# Nanobody substitutions against a Spirosoma thioredoxin

The site on this Spirosoma thioredoxin poses a problem of mixed chemistry. Hydrophobic side chains on its strands and a helix lie among glutamates, glutamines and loop backbone, so a nanobody has to cover greasy surface while accommodating the polar groups around it. Nothing here is measured in a lab: the structures are computed, and each effect is judged from a model's assessment of the interface.

Target sequence: MVTKLNYSKERKQEVLLPVLLCFMPVDAHQHLMVNNLMEQLQPKITGRIQVLKIEEIVHPGVAQSFSVNQLPCFVLVWQGIELWRQVGFPTGNLLELLEDCLAKTN

Starting nanobody: QVQLVESGGGLVQAGGSLRLSCAASGRTLIPFSMGWFRQAPGKERESVAAINLILGTTHYADSVKGRFTISRDNSKNTVYLQMNSLKPEDTAVYYCAASLRFDGVSLEEFDYWGQGTQVTVSS

Modelled complex:
């Protein structure tokens, strides 16, 4: 494939969404708990934060790339920069944590 | 303040192999895609190969499929291009690039670029 067109002027206004990487636990009970948490979160962040669930079996090596050593782990990335991470289950309201983090980072 | 630095270019006979490396310098960049592009004299820069660092999926230009392999070092955000069965038409400056977009493949989707490394394939 050879790209010969310059799309820069049509794409200069594209908005990069923050991405929440959710490194899923292996334990079945914990996995269910995280899935429930994400299911509650998703409708509140659609269009504002992209969520990616990372399973080691399906996406080998990604956790290592982010220095994730303990599961679950939540990592917020925006504009190529890690803004925030949580090792283990969040103890508070995850939505509020994410929104507070994004508000402080401009 | 983020630089991509290519290495491994050089002169090689047709049929030979080279391995290019691309490493980030400065503060840590977390791209979702990395890729290799090339530009021969008098031609426009073209996509060669790209890799999604989350999904592990790869994309190759038709002209290099089966001869070139893109890969990554999971621990260092380093990307490699293994170039086998090189042809004189592969002669070009090769650029490493990084995309902050989740599915970056095309030239316009890459935000960070290296200075380039020359690959010359003699007959």
């Amino acid at each position: 494939m050879v790209t010969k067109l310059n799309y820069s002027k049509e794409r200069k206004q594209e908005v990069l969404l923050p991405v929440l990487l959710c490194f899923m636990p292996v334990d079945a009970h914990q996995h269910l708990m995280v899935n429930n948490l994400m299911e509650q979160l998703q409708p509140k962040i659609t269009g504002r934060i992209q969520v990616l669930k990372i399973e080691e079996i399906v996406h080998p090596g990604v956790a290592q790339s982010f220095s994730v050593n303990q599961l679950p782990c939540f990592v917020l990335v925006w504009q190529g920069i890690e803004l925030w991470r949580q090792v283990g289950f969040p103890t508070g309201n995850l939505l509020e944590l994410l929104e507070d983090c994004l508000a402080k980072t401009n | 303040q983020v630089q991509l630095v290519e290495s491994g270019g050089g002169l090689v006979q047709a049929g030979g192999s080279l391995r290019l490396s691309c490493a980030a310098s400065g503060r840590t960049l977390i791209p979702f895609s990395m890729g290799w592009f090339r530009q021969a004299p008098g031609k426009e820069r073209e996509s060669v190969a790209a890799i999604n660092l989350i999904l592990g999926t790869t994309h190759y230009a038709d002209s290099v499929k089966g001869r070139f392999t893109i890969s990554r070092d999971n621990s260092k955000n380093t990307v490699y291009l293994q170039m086998n069965s090189l042809k004189p038409e592969d002669t070009a400056v090769y650029y490493c690039a990084a995309s902050l977009r989740f599915d970056g493949v095309s030239l316009e989707e890459f935000d960070y670029w290296g200075q380039g490394t020359q690959v010359t394939v003699s007959s």

Numbering runs sequentially along each chain, without an antibody scheme. Each mutant is built on, and compared with, the best design so far, called the template.

## Phenylalanine in place of Leu100, lysine in place of Arg101

This CDR3 double mutant is predicted to bind worse. In the template, Leu100 rests against the target's Leu16 and Gln79, while Arg101 touches Leu16 and forms a salt bridge with Glu14. The mutant has no reliable pose. Lysine keeps the charge and phenylalanine adds bulk, but their effects cannot be separated.

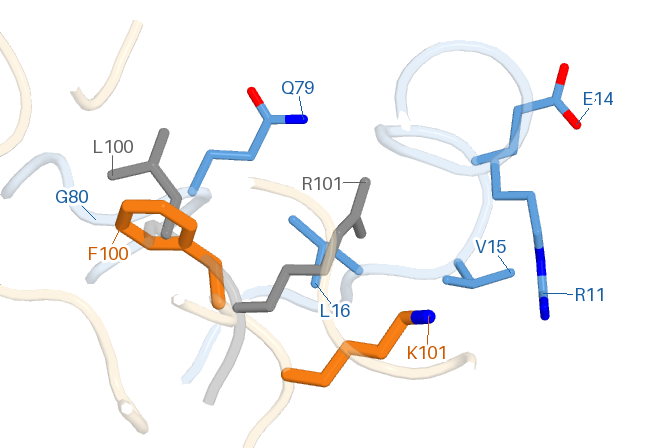
Phenylalanine at 100 and lysine at 101 near target Glu14, Leu16 and Gln79, with old side chains gray, new ones orange and target residues blue. Dashes in these pictures mark polar contacts in a single prediction; the text counts only contacts that most of the models share.

## Glutamine in place of Phe32, histidine in place of Leu55

The modelled interface deteriorates with this pair, and the nanobody cannot be placed with confidence. Phe32 in CDR1 covers the target's Val19 and Val77, whereas Leu55 in CDR2 only grazes His59. A polar amide is plausibly a poor cover for valines, though histidine may contribute to the loss.

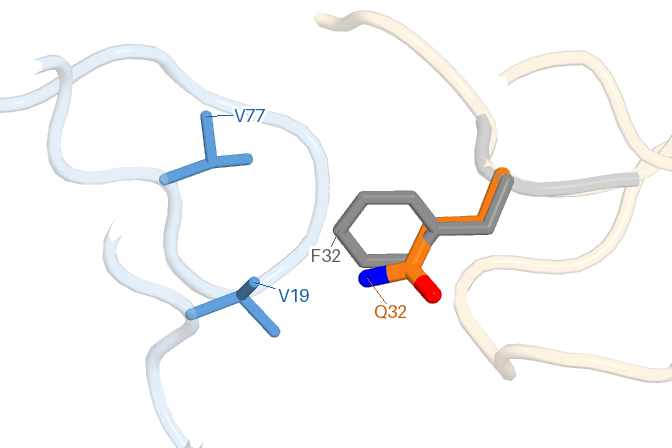
Glutamine in place of Phe32, laid onto the earlier pose beside target Val19 and Val77.

## Leucine in place of Ile30

Predicted binding worsens with this CDR1 substitution. Ile30 sits against the target's Phe66, Val77, Gly80 and Glu82, and its backbone hydrogen-bonds to that of Gly80. Leucine yields no dependable pose. Since the two residues are isomers, the position of the branch probably matters more than size.

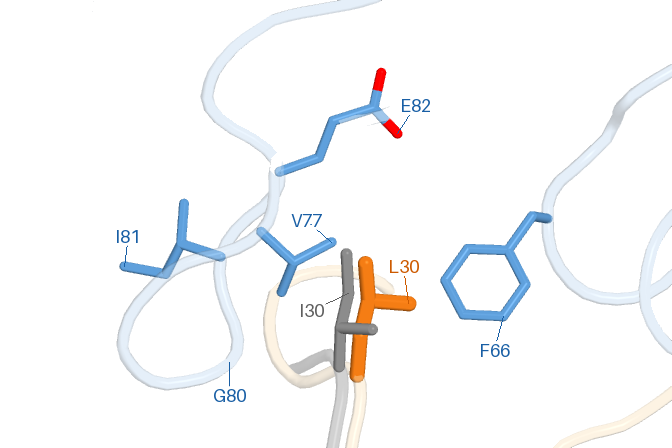
Leucine in place of Ile30, with target Phe66, Val77, Gly80 and Glu82.

## Arginine in place of Phe32, phenylalanine in place of Glu108

Together these are predicted to bind worse, leaving the pose uncertain. Arginine brings charge to the position facing the target's Val19 and Val77, while Glu108 in CDR3 only brushes Ser8. Both mutants lacking Phe32 fare poorly, which suggests a need for hydrophobic cover, but neither isolates that substitution.

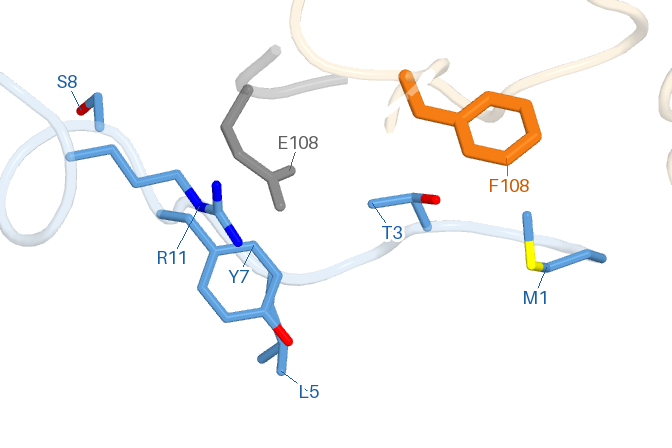
Phenylalanine in place of Glu108, laid onto the earlier pose near target Tyr7, Ser8 and Arg11.

## Threonine in place of Leu100

Here the modelled interface deteriorates, and no trustworthy pose emerges. Threonine is shorter than leucine and carries a hydroxyl, so it may be unable to reproduce the packing against the target's Leu16 and Gln79.

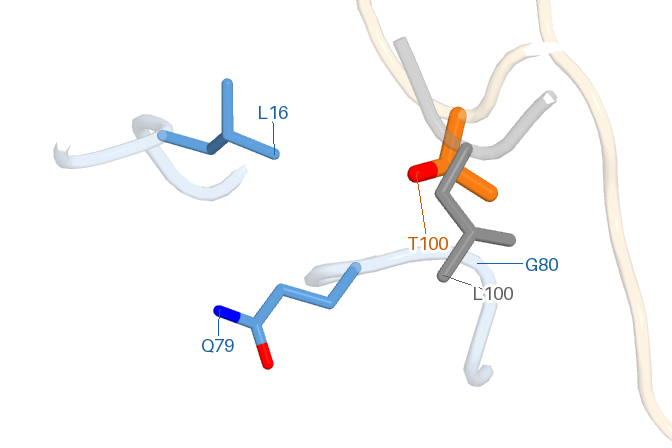
Threonine in place of Leu100, with target Leu16, Gln79 and Gly80.

## Leucine in place of Ile54

This CDR2 mutant is predicted to bind worse. The nanobody's Ile54 leans on the target's Phe66, and with leucine the complex has no well-defined arrangement. Hydrophobicity is preserved, so isoleucine's branching next to the backbone may be what suits this spot.

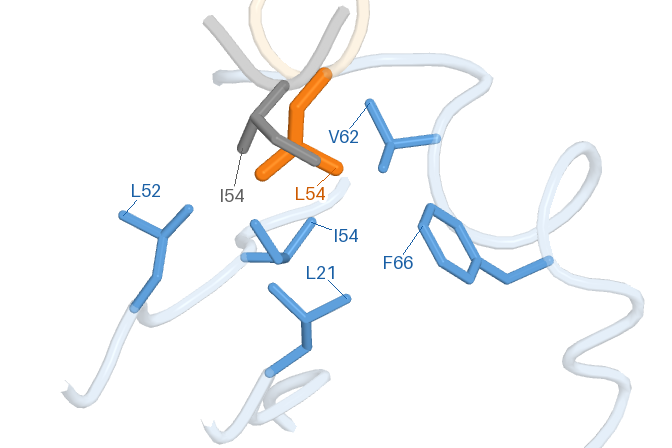
Leucine in place of the nanobody's Ile54, with target Leu52, Val62 and Phe66.

## Serine in place of Arg101

Predicted binding is essentially unchanged. The salt bridge to the target's Glu14 disappears and serine scarcely reaches Leu16, but the pose shifts and the nanobody's Leu29 meets Gly80. That contact may compensate, or the bridge may be worth little, as is common for exposed ion pairs. The template keeps arginine.

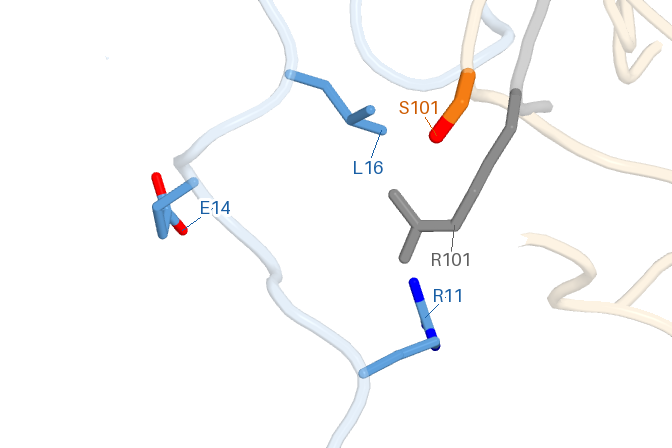
Serine in place of Arg101, with target Arg11, Glu14 and Leu16.

## Lysine in place of Leu55

The modelled interface improves, and this mutant becomes the template. Leucine only grazes the target's His59, and lysine has no stable partner at all. As the pose shifts, the nanobody's Ile30 stops packing against Gly80 and its Ile54 leaves Phe66. The contacts do not explain the gain, although lysine is generally well suited to facing solvent.

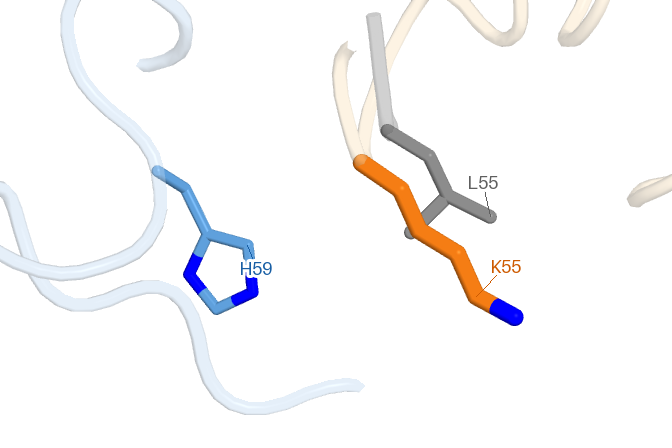
Lysine in place of Leu55, with target His59.

## Asparagine in place of Leu100

The mutant is predicted to bind far worse, with no credible pose. Asparagine resembles leucine in outline but ends in a polar amide. The likely cost is the loss of a nonpolar surface against the target's Leu16, with the neighbouring Gln79 offering no apparent compensation.

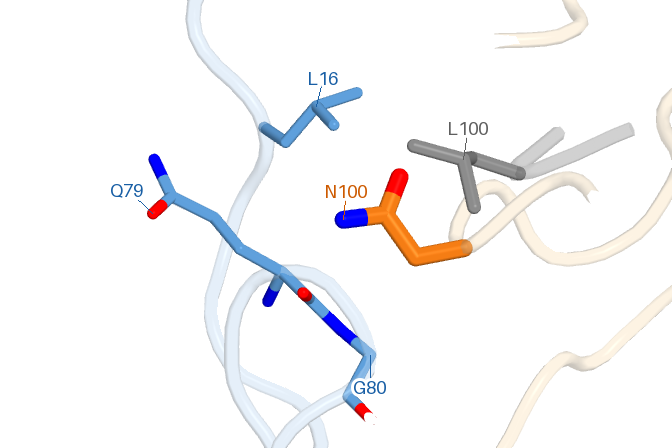
Asparagine in place of Leu100, with target Leu16, Gln79 and Gly80.

## Isoleucine in place of Leu107, glutamate in place of Asp111

With this CDR3 pair, the nanobody is predicted to bind better, and both substitutions enter the template. Position 107 has no lasting target contact before or after. Asp111 has none either, but in the shifted pose the longer glutamate lies against the target's Arg11. Extra reach toward a basic residue could help, though no salt bridge appears and neither substitution is tested alone.

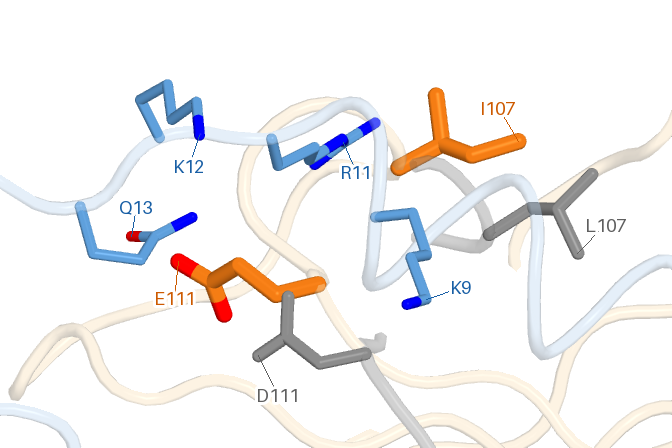
Isoleucine at 107 and glutamate at 111, with target Lys9, Arg11, Lys12 and Gln13.

## Leucine in place of Phe102

The modelled interface improves greatly, making this CDR3 mutant the new template. Phenylalanine contacts the target's Leu52, whereas leucine settles against Val19 and Gln50. The nanobody's Ile54 now takes up Leu52, and its Leu29 gains contact with Gly80. The smaller side chain seems to fit the strand surface better while making room for CDR2.

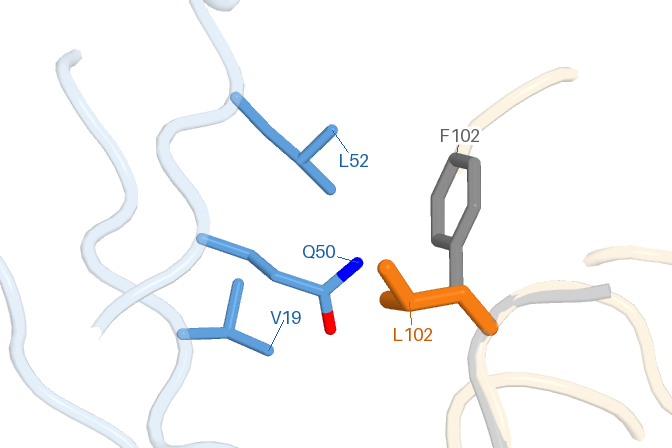
Leucine in place of Phe102, with target Val19, Gln50 and Leu52.

## Methionine in place of Ile30

Methionine here is predicted to bind worse, so isoleucine stays. Contacts with the target's Phe66, Val77 and Glu82 persist, as does the backbone hydrogen bond to Gly80. The shifted pose even adds a hydrogen bond from the nanobody's Arg72 to the target's Ser65. These contacts do not account for the decline, but the leucine and methionine results together suggest a preference for isoleucine's compact shape.

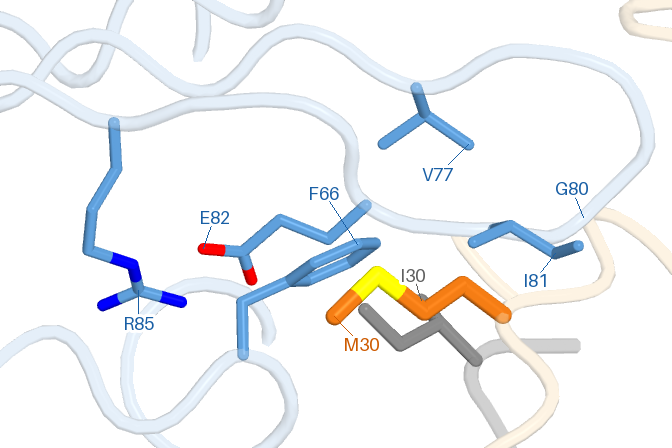
Methionine in place of Ile30, with target Phe66, Val77, Gly80 and Glu82.

## Methionine in place of Leu100

The modelled interface deteriorates sharply. Leu100 now contacts the target's Leu16, Gln79 and Gly80, and methionine keeps Leu16 and Gln79 but misses Gly80. The nanobody's Leu29 also loses Gly80, although Ile30 gains it, and Arg101 no longer packs against Glu14. Hydrophobicity alone appears insufficient: a flexible, unbranched chain may fill this space poorly.

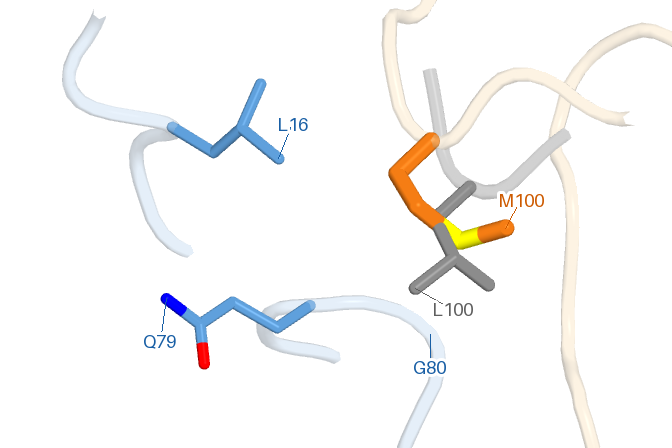
Methionine in place of Leu100, with target Leu16, Gln79 and Gly80.

## Isoleucine in place of Leu100

This mutant is predicted to bind about as well as the template, which retains leucine. Isoleucine preserves the contacts with the target's Leu16, Gln79 and Gly80 despite a shift in pose. Arg101 again loses its packing against Glu14, so that loss alone is unlikely to explain the methionine result. The position seems to need a branched hydrocarbon of leucine's size.

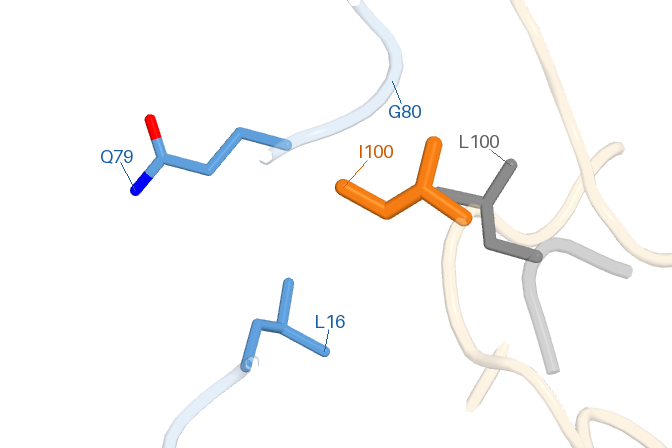
Isoleucine in place of Leu100, with target Leu16, Gln79 and Gly80.

## Phenylalanine in place of Ile54

Predicted binding is much worse. Where isoleucine touches the target's Leu52, phenylalanine spreads across the target's Leu21, Leu52, Ile54, Val62 and Phe66, and a hydrogen bond involving backbone forms with His59. However, the pose moves and the nanobody's framework Asn74 loses the target's Gly61. The ring may gain local packing by displacing the rest of the nanobody. As with leucine, a shape other than isoleucine's seems to fit less well.

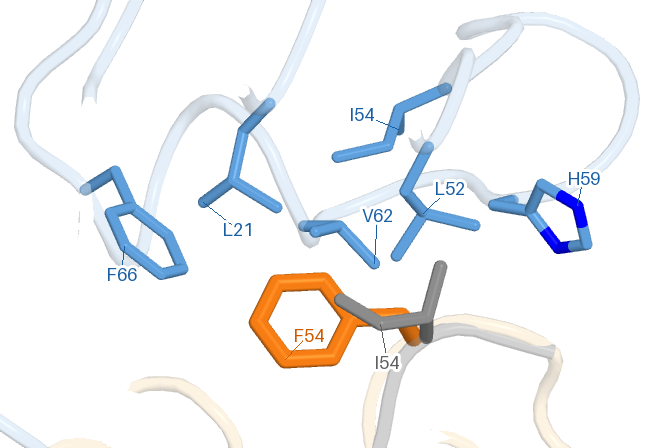
Phenylalanine in place of the nanobody's Ile54, with target Leu21, Leu52, Ile54, His59, Val62 and Phe66.

## Glycine in place of Leu29, serine in place of Arg101

The modelled interface deteriorates severely with this pair. Glycine in CDR1 keeps only a faint contact with the target's Gly80, and serine gives up the Glu14 salt bridge and most of the contact with Leu16. In the altered pose, the nanobody's Ile30 gains Gly80 but loses Val77. Serine alone is neutral on the starting design, where Leu29 moves into contact, so removing Leu29 may be the costly step. The template has since changed, however, and the substitutions may act together.

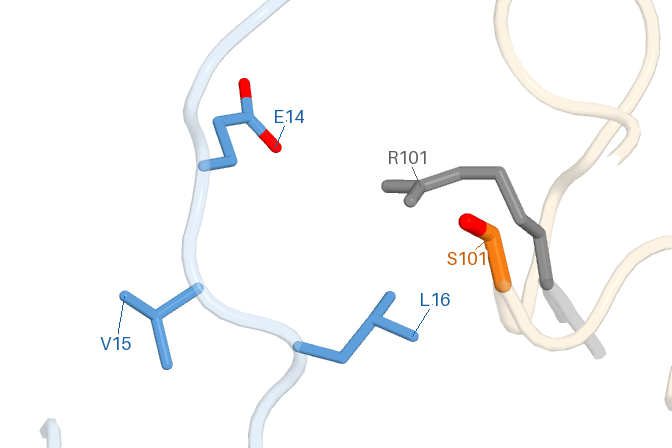
Serine in place of Arg101, with target Glu14, Val15 and Leu16.

## Tyrosine in place of Arg101

The tyrosine mutant is predicted to bind worse. Its ring leaves the target's Glu14 and Leu16 for Arg11 and Val15, and the nanobody's Glu109 forms a salt bridge with Arg11. The accompanying shift pulls the nanobody's Leu100 off Leu16 and Gly80, and its Ile54 off Leu52. Given the neutral serine result, this disrupted packing is a likelier cause than the missing charge.

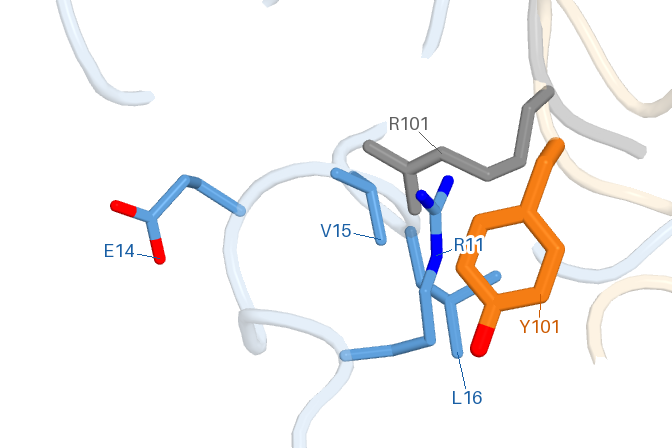
Tyrosine in place of Arg101, with target Arg11, Glu14, Val15 and Leu16.

## The final design

The best design carries lysine in place of Leu55, leucine in place of Phe102, isoleucine in place of Leu107 and glutamate in place of Asp111. It is predicted to bind far better than the starting nanobody, and its interface is modelled with confidence.

Final sequence: QVQLVESGGGLVQAGGSLRLSCAASGRTLIPFSMGWFRQAPGKERESVAAINLIKGTTHYADSVKGRFTISRDNSKNTVYLQMNSLKPEDTAVYYCAASLRLDGVSIEEFEYWGQGTQVTVSS

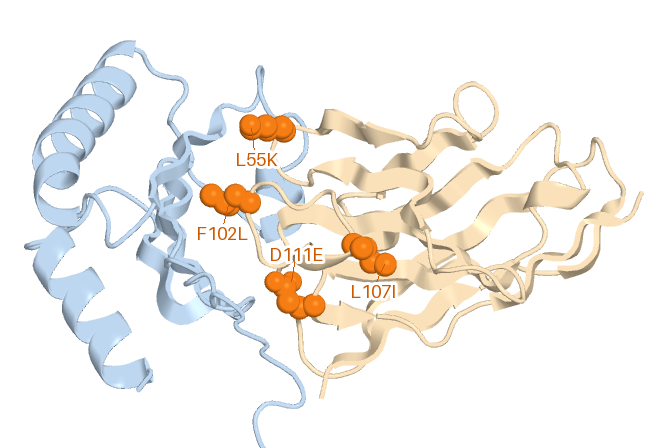
The final complex, with the target pale blue, the nanobody pale orange and the side chains that differ from the start as orange spheres.

## What this target wants

The predictions favor closely fitted, mostly branched hydrophobic side chains. In CDR1, that means isoleucine at 30 against the target's Phe66, Val77 and Glu82, with its backbone hydrogen bond to Gly80. Phe32 over Val19 and Val77, and Leu29 beside Gly80, also look worth keeping, though both are changed only in double mutants. In CDR2, isoleucine at 54 is preferred against the target's Leu52. In CDR3, the models favor leucine or isoleucine at 100 against Leu16, Gln79 and Gly80, and leucine at 102 against Val19 and Gln50.

Charge appears to belong at the rim. Arg101 pairs with the target's Glu14 but is dispensable in the starting design, lysine is favored at 55 without a steady contact, and Glu111 has support only together with Ile107.

The predictions argue against polar or unbranched side chains at 100, aromatic rings at 54, 101 and 102, and treating leucine and isoleucine as interchangeable at 30 or 54. Above all, they favor substitutions that preserve packing across all three loops over those that add contacts at one position while unseating others.